Substitutions in a minibinder against lumazine synthase

The target is 6,7-dimethyl-8-ribityllumazine synthase from Picrophilus torridus.

Target sequence: MIRIGMVVAEFNYDITMMMLERARSYAEFLGVEVHKILRVPGSFDMPLAIKKLLMDNDIDGVVTIGAVIKGETDHHKIIMDNVSRKITDLSLEYNKPVALGISGPGESRLQAEARIDMAKEAVESCVKMIKLLKSN

Starting binder sequence: SARERVFRFVERAMRLAEEAREARRRGEVTPEDVLEAVDRLIERYYGLGEEAPEEERRLERER

A model of the two together, with the target as the first chain:
Amino acid sequence: MIRIGMVVAEFNYDITMMMLERARSYAEFLGVEVHKILRVPGSFDMPLAIKKLLMDNDIDGVVTIGAVIKGETDHHKIIMDNVSRKITDLSLEYNKPVALGISGPGESRLQAEARIDMAKEAVESCVKMIKLLKSN
Amino acid sequence: SARERVFRFVERAMRLAEEAREARRRGEVTPEDVLEAVDRLIERYYGLGEEAPEEERRLERER
């Protein structure tokens, strides 16, 4: 049984919680267990939560879920670059996939609403990587 | 307020999604049924509800 963890940012709650529910329903469709879900205030707060989930021997991979809308911070691109780099570092450190399901930066609210499927795509990618790593 | 309505709608949608997953765990619906039910909840929130049609909300935001 493949087991994944999810880290969801509460910032832009009405978008991110819908992204979360789509991701959960898709994991269910794939026959994948969502073992733990951690809710963090914002996307910048994800690395510590990701690390906590990666330390769990019952979790095979982690999916991140968030939305970063233009005009909510002046430095959203730089913040997202740093978060993305740290996500990659953690994935390599723990030998477990960490899939990026964070829409933006620089998106309008309407674009973020149209991109809720990114959470589903992140689940797909995470599961494919878990299968790849286990087959070898 | 509009914020309070959005918050209540989101919490209600999340409860309905969990109920669908529980029904699936009881064998009452298929995984495809859960996926479809969650898709409909999202569509209702983003513009197919009676009070705020999705197309009008999109056009207003883009203009």
């Amino acid at each position: 049984m493949i087991r994944i963890g999810m880290v969801v940012a509460e910032f832009n709650y009405d978008i991110t919680m819908m992204m979360l529910e789509r991701a959960r329903s898709y994991a269910e469709f794939l026959g994948v267990e969502v073992h733990k879900i951690l809710r963090v205030p914002g996307s910048f707060d994800m690395p510590l939560a990701i690390k906590k989930l990666l330390m769990d021997n019952d979790i095979d991979g982690v999916v991140t879920i968030g939305a970063v809308i233009k005009g909510e911070t002046d430095h959203h691109k730089i913040i997202m670059d740093n978060v993305s780099r740290k996500i990659t570092d953690l994935s390599l450190e723990y030998n477990k996939p960490v899939a990026l399901g964070i829409s933006g930066p620089g998106e309008s609210r309407l674009q973020a609403e149209a991109r809720i499927d990114m959470a589903k795509e992140a689940v797909e990618s995470c599961v494919k990587m878990i299968k790849l790593l286990k087959s070898n | 307020s509009a914020r309070e309505r959005v918050f209540r709608f989101v919490e209600r949608a999340m409860r309905l999604a969990e109920e669908a997953r529980e029904a699936r765990r009881r064998g009452e619906v298929t995984p495809e049924d859960v996926l479809e039910a969650v898709d409909r909840l999202i569509e209702r929130y983003y513009g197919l509800g009676e009070e705020a049609p999705e197309e009008e909300r999109r056009l207003e935001r883009e203009r």

Nothing here is measured in the lab: the structures are computed, and each effect is judged from the predicted interface.

Round 1 changes the binder's arginine 21 to valine and valine 38 to glutamate. Predicted binding is weaker than for the starting design. Arg21, on helix 1, forms a salt bridge with target Glu21 and lies against the like-charged target Arg24, while Val38, on helix 2, rests on target Glu21 and Ser25. The variant cannot be placed reliably. A carboxylate beside target Glu21 may be repelled, but either substitution could be responsible.

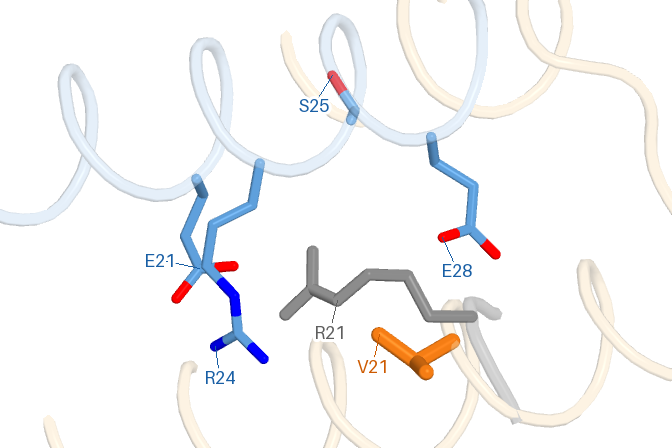
Arginine 21 to valine, overlaid on the earlier pose, with the old side chain gray, the new one orange, and target Glu21, Arg24, Ser25 and Glu28 blue. Here and below, any dashes link polar atoms that lie close in one sampled model; the description keeps to bonds found in a majority of the models.

Round 2 changes arginine 58 to tryptophan. Modelled binding resembles that of the starting design, which remains the current lead. Neither side chain makes lasting contact with the target from this spot on helix 3.

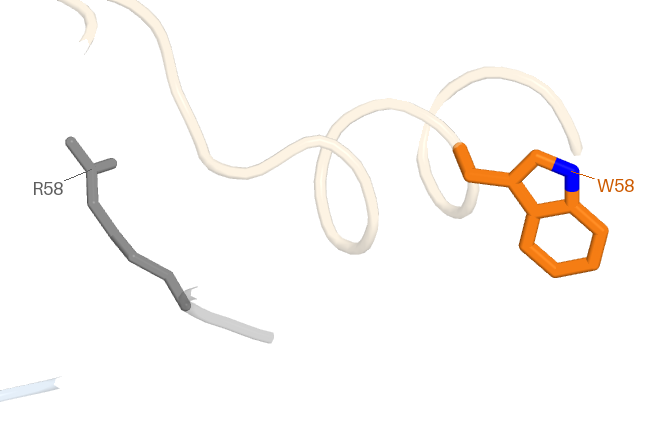
Arginine 58 to tryptophan, with no target residue near enough to draw.

Round 3 changes arginine 21 to methionine, which is predicted to be detrimental to binding. No dependable pose emerges. Methionine removes the positive charge beside target Arg24 but cannot pair with target Glu21, so relieving that repulsion is apparently not enough.

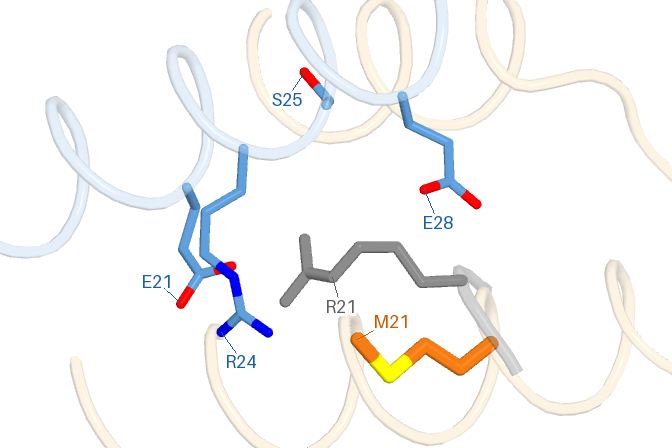
Arginine 21 to methionine, overlaid on the earlier pose near target Glu21, Arg24, Ser25 and Glu28.

Round 4 changes aspartate 39 to tyrosine and isoleucine 42 to glutamate, and the computed verdict is impaired binding. In the current lead, Asp39 pairs with target Arg22, and Ile42 sits against target Met18, Arg22 and Ile116. The variant's placement is uncertain. Giving up a salt bridge and putting charge into a largely hydrophobic patch could each be costly.

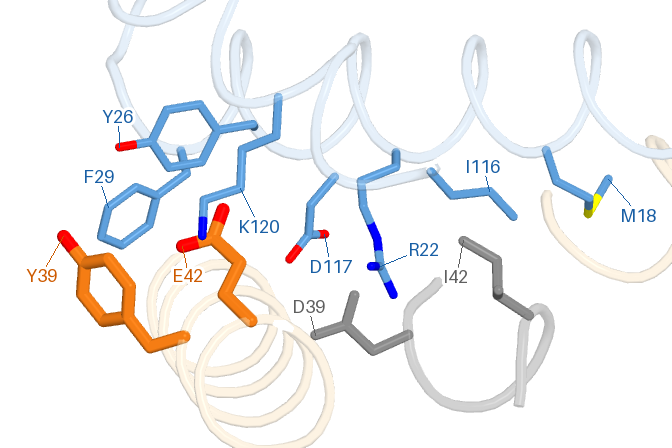
Aspartate 39 to tyrosine and isoleucine 42 to glutamate, overlaid on the earlier pose near target Met18, Arg22 and Ile116.

Round 5 changes phenylalanine 7 to leucine, and engagement with the target is expected to be preserved. The phenyl ring lies on target Tyr13, whereas leucine only grazes target Tyr13 and Asp14. Binder Glu11 also loses its hydrogen bond to that tyrosine, so both interactions look dispensable. The current lead keeps Phe7.

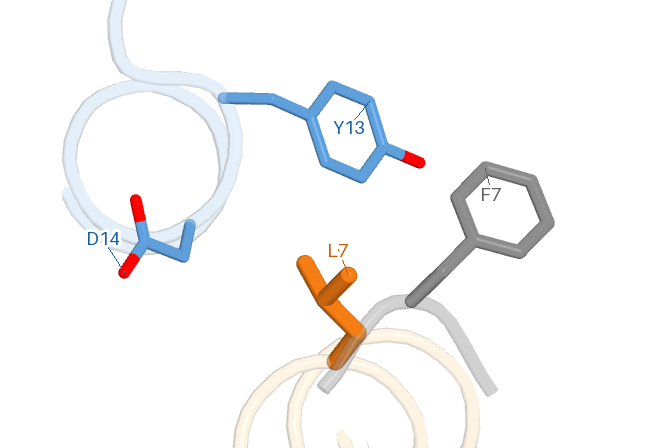
Phenylalanine 7 to leucine beside target Tyr13 and Asp14.

Round 6 changes arginine 24 to threonine. Predicted binding strength is lower than for the current lead. Binder Arg24 forms a salt bridge with target Glu28, which a short, neutral threonine cannot replace. That may be why the variant finds no convincing pose.

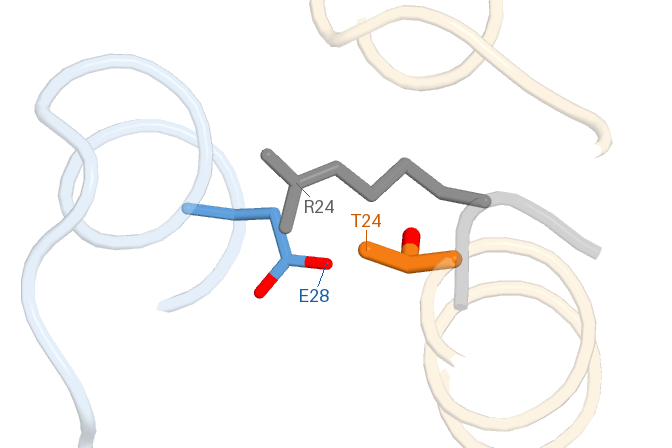
Arginine 24 to threonine, overlaid on the earlier pose near target Glu28.

Round 7 changes valine 10 to asparagine and arginine 58 to methionine. Modelled binding trails that of the current lead, and the pose is unresolved. Val10 nestles among target Tyr13, Asp14 and Met17, where a polar amide may be hard to bury. Since binder position 58 makes no stable contact and tolerates tryptophan, asparagine is the likelier cause.

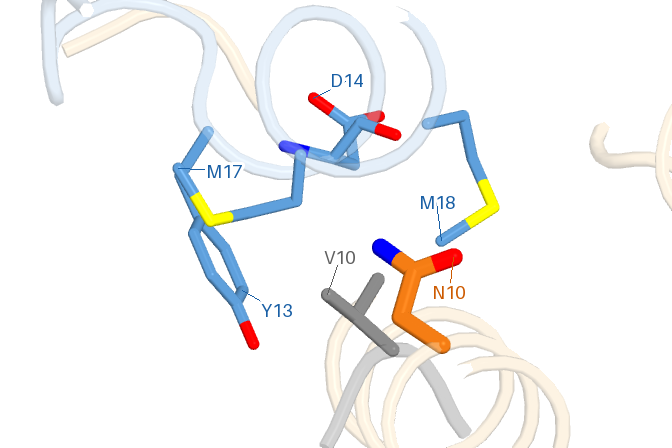
Valine 10 to asparagine with target Tyr13, Asp14, Met17 and Met18.

Round 8 changes arginine 21 to histidine and glutamate 50 to arginine. The pair is predicted to be strongly beneficial for binding, and both enter the current lead. His21 gives up the salt bridge to target Glu21 and lies against target Arg24 and Glu28. Binder Phe7, Val10 and Pro31 gain contacts with target Asp14, Met18 and Glu28, respectively, while binder Ile42 leaves target Met18. Given the methionine result, a flat, mostly neutral ring may suit this site better than a flexible neutral chain. Binder position 50 has no persistent contact before or after, but its charge reversal could still contribute.

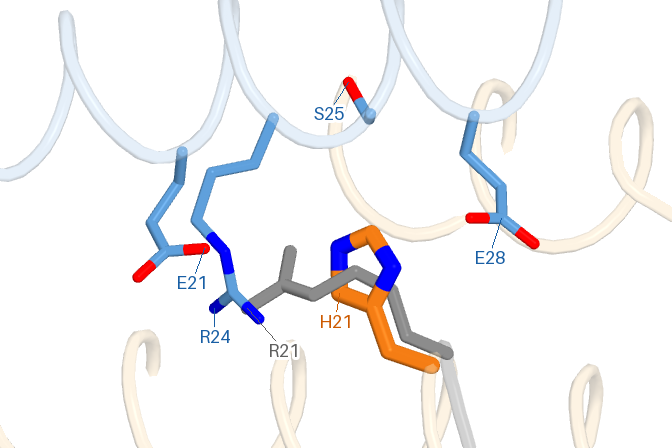
Arginine 21 to histidine with target Glu21, Arg24, Ser25 and Glu28.

Round 9 changes glutamate 60 to glutamine, and the computed verdict for binding is severe impairment. Glu60, on helix 3, has no settled contact, while Gln60 brushes target Glu113. The pose shifts: binder Phe7 and Tyr45 lose their packing against target Asp14, target Met18 trades binder Val10 for Ala13 and Ile42, and binder Tyr46 settles on target Glu113. The local contacts do not explain why so mild a substitution moves the binder.

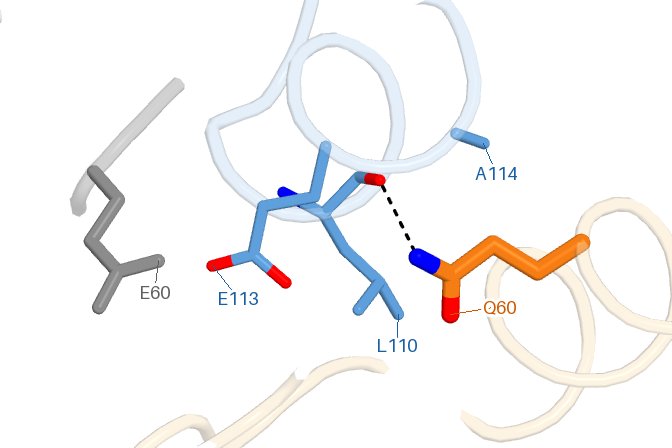
Glutamate 60 to glutamine, with the old binder overlaid on the new pose near target Leu110, Glu113 and Ala114.

Round 10 changes glycine 49 to alanine. Engagement is expected to be enhanced, and the substitution is carried forward. Glycine has no regular partner, the new methyl only skims target Glu113, and binder Tyr46 loses a hydrogen bond to that residue's backbone. These contacts hardly explain the gain; alanine may instead stabilize helix 2.

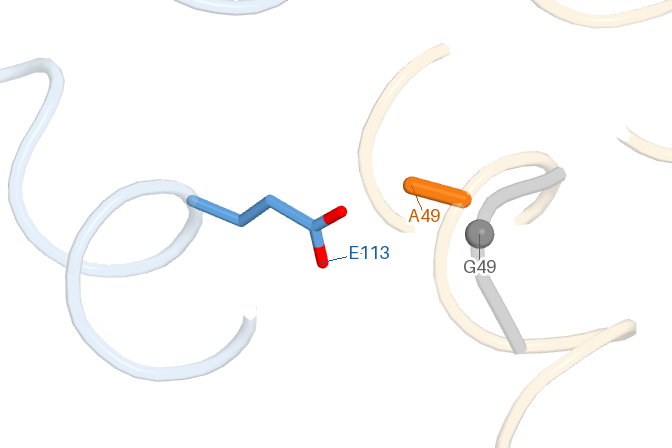
Glycine 49 to alanine beside target Glu113.

Round 11 changes glutamate 18 to leucine and leucine 35 to aspartate. Predicted binding is far weaker than for the current lead, with no trustworthy pose. Glu18 pairs with target Arg24, and Leu35 covers target Ser25, Tyr26 and Phe29. The variant removes a charge partner and offers a carboxylate to an aromatic patch, and either could account for the loss.

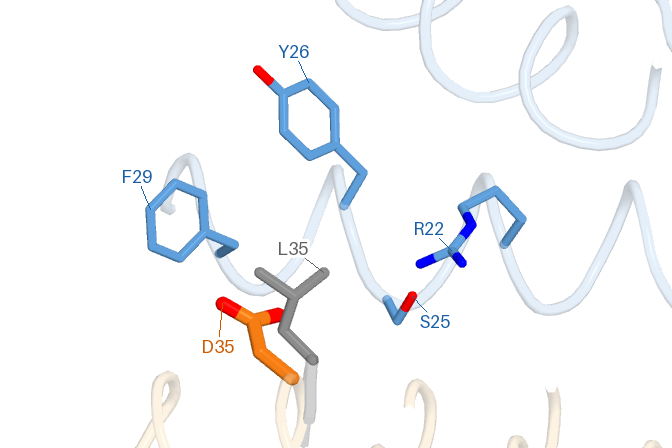
Leucine 35 to aspartate, overlaid on the earlier pose near target Arg22, Ser25, Tyr26 and Phe29.

Round 12 changes arginine 24 to valine. Modelled binding falls far behind the current lead's. Binder Arg24 both leans on target Glu28 and pairs with its charge, whereas the valine variant has no clear placement. Together with the threonine result, this suggests that reach and positive charge matter here, although both replacements are also beta-branched and less comfortable in a helix.

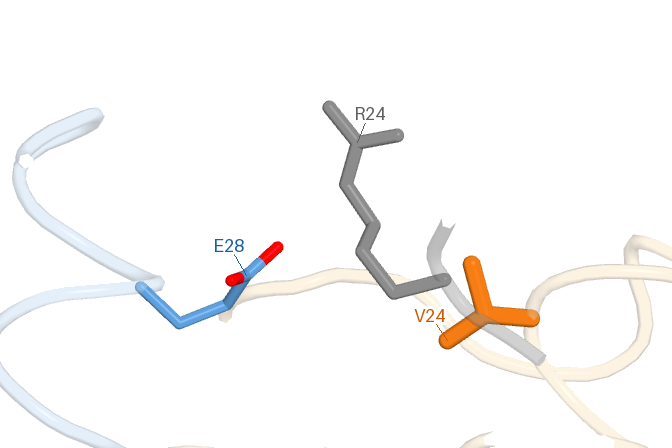
Arginine 24 to valine, overlaid on the earlier pose near target Glu28.

Round 13 changes phenylalanine 7 to tyrosine, tyrosine 46 to arginine and alanine 49 to arginine. The set is predicted to be neutral for binding and is not kept. Tyr7 preserves the contact with target Asp14. Arg46 hydrogen-bonds to the backbone of target Glu113, which Tyr46 only grazes. Arg49 forms salt bridges with target Asp14 and Glu113 but approaches target Arg109, while binder Arg3 withdraws from target Asp14 and Arg109. One arginine may simply be standing in for another.

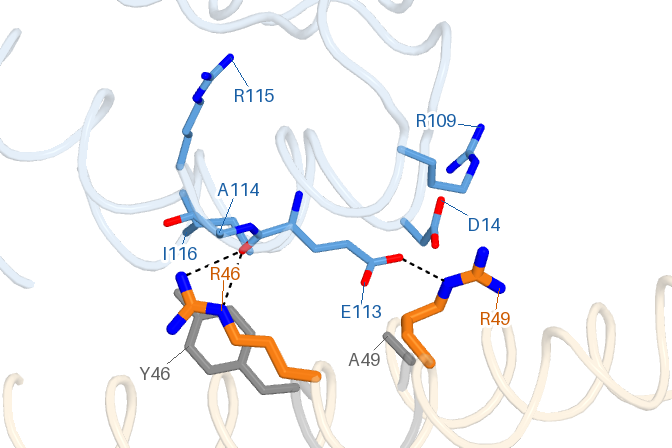
Tyrosine 46 to arginine and alanine 49 to arginine with target Asp14, Arg109, Glu113 and Ile116.

Round 14 changes glutamate 18 to aspartate, valine 38 to threonine and tyrosine 46 to phenylalanine. The computed verdict is a large loss of binding. Yet Asp18 keeps the salt bridge to target Arg24, Thr38 adds hydrogen bonds to target Glu21 and Ser25, and Phe46 rests on target Glu113 and Ile116. Binder His21 also gains contacts with target Glu21 and Ser25. Against that, binder Pro31 and Val34 leave target Glu28, and binder Ile42 leaves target Ile116. Lost packing may outweigh the new hydrogen bonds, but no single cause stands out.

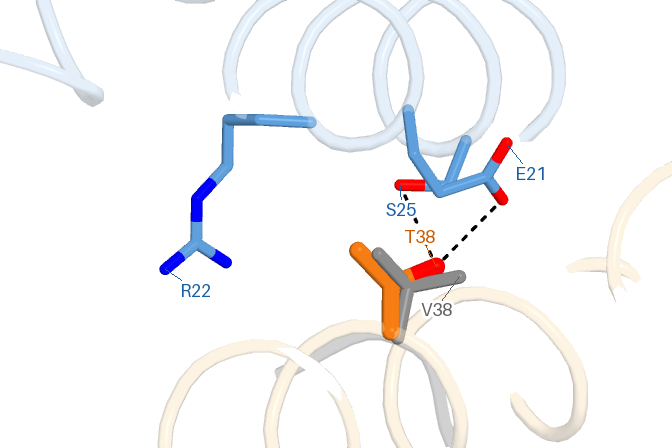
Valine 38 to threonine with target Glu21, Arg22 and Ser25.

Round 15 changes arginine 3 to glutamate and tyrosine 46 to leucine. Engagement is expected to hold steady, and the current lead stays. Glu3 gives up both the salt bridge with target Asp14 and the like-charge approach to target Arg109, effects that may cancel. Leu46 lies against target Glu113, and binder Ile42 regains target Met18.

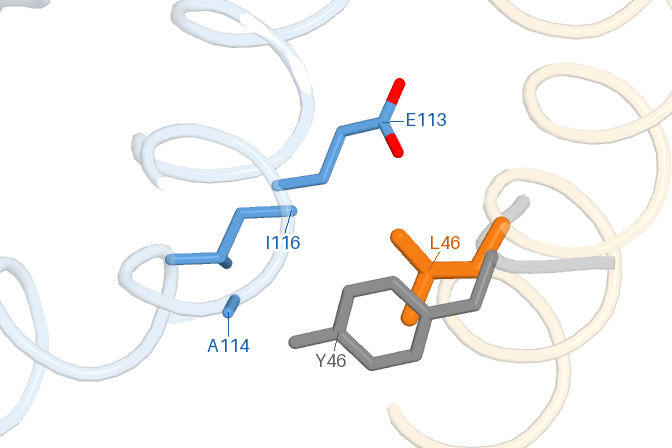
Tyrosine 46 to leucine with target Glu113, Ala114 and Ile116.

Round 16 changes valine 34 to lysine and aspartate 39 to valine. Predicted binding strength is far below the current lead's, and the variant cannot be positioned with confidence. Val34 touches target Glu28, and Asp39 pairs with target Arg22. As in round 4, losing that salt bridge is a plausible cause, but a second substitution again clouds the attribution.

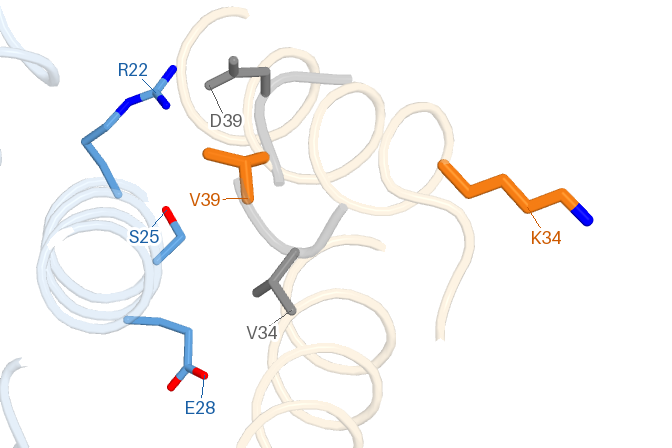
Valine 34 to lysine and aspartate 39 to valine, overlaid on the earlier pose near target Arg22, Ser25 and Glu28.

Round 17 changes leucine 35 to phenylalanine. Modelled binding is similar to that of the current lead, which keeps leucine. Both side chains cover target Ser25, Tyr26 and Phe29, so this patch seems to accept either hydrophobic shape. A new salt bridge from binder Arg57 to target Glu113 brings no evident benefit.

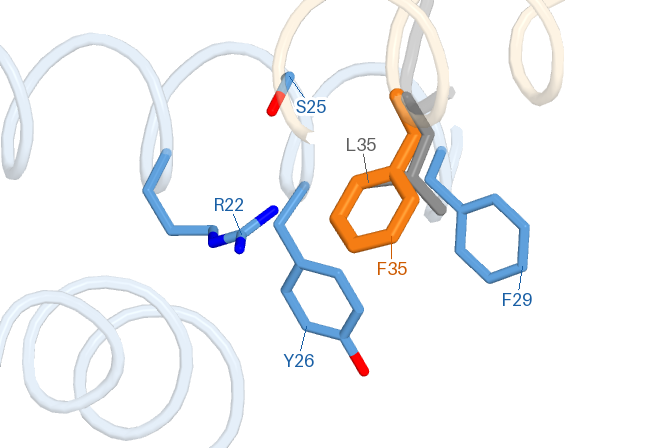
Leucine 35 to phenylalanine with target Arg22, Ser25, Tyr26 and Phe29.

Round 18 changes histidine 21 to tyrosine, glutamate 32 to valine and tyrosine 46 to lysine. Together they are predicted to benefit binding, and all are kept. Tyr21 retains the contacts with target Arg24 and Glu28, adds target Ser25, and hydrogen-bonds to the side chain and backbone of target Glu21. Val32 meets target Phe29 as glutamate does, but with a nonpolar surface, and Lys46 only skims target Glu113 and Ile116. Binder Ile42 and Tyr45 gain target Met18 and Ile15, respectively, while binder Pro31 leaves target Glu28. Tyr21 is an appealing explanation, though its effect is not isolated.

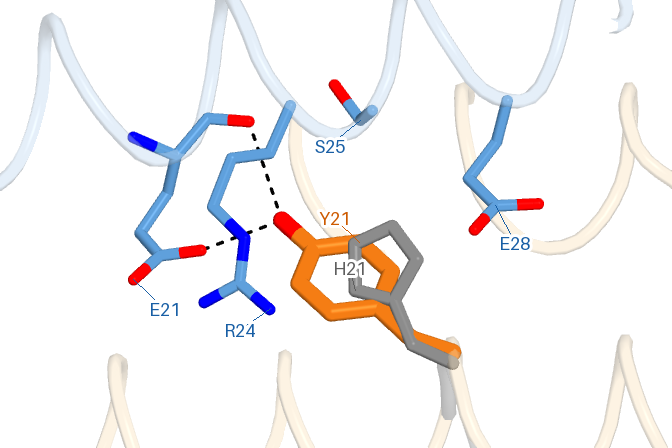
Histidine 21 to tyrosine with target Glu21, Arg24, Ser25 and Glu28.

The round 18 design is the best overall, with a confidently modelled interface and predicted binding far better than at the start. It carries arginine 21 to tyrosine, glutamate 32 to valine, tyrosine 46 to lysine, glycine 49 to alanine and glutamate 50 to arginine.

Final binder sequence: SARERVFRFVERAMRLAEEAYEARRRGEVTPVDVLEAVDRLIERYKGLAREAPEEERRLERER

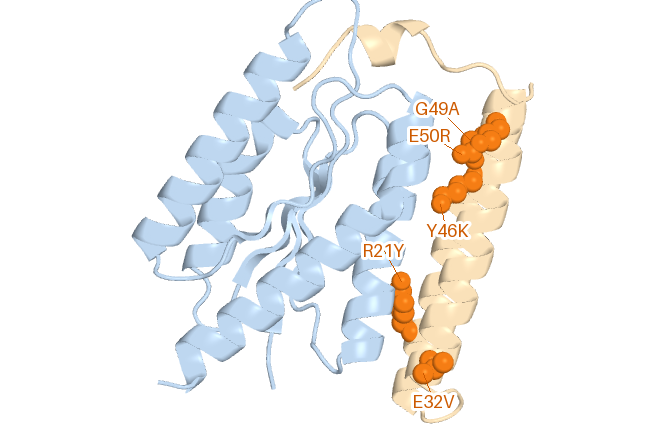
The final complex, with the target pale blue, the binder pale orange, and side chains that differ from the start as orange spheres.

The predictions favor a binder with a nonpolar face along helices 1 and 2: Val10, Ala13, Met14 and Ile42 around target Met17 and Met18, Val38 against target Glu21 and Ser25, and leucine or phenylalanine at 35 over target Tyr26 and Phe29. Binder Tyr45 adds packing and a hydrogen bond at target Asp14. The preferred designs have a ring at binder position 21, tyrosine in the best, and alanine at 49, while positions 3, 7, 46 and 58 appear more permissive.

Around that face, the predictions favor complementary charges, with binder Glu18 facing target Arg24 and an arginine reaching target Glu28. Binder Arg24 and Asp39 seem worth keeping, although neither holds its salt bridge in the final model, where binder Arg25 pairs with target Glu28. The predictions argue against methionine at binder position 21, threonine or valine at 24, and glutamine at 60. Less certainly, because the evidence comes from combined substitutions, they also disfavor polar or acidic side chains at 10, 35, 38 and 42.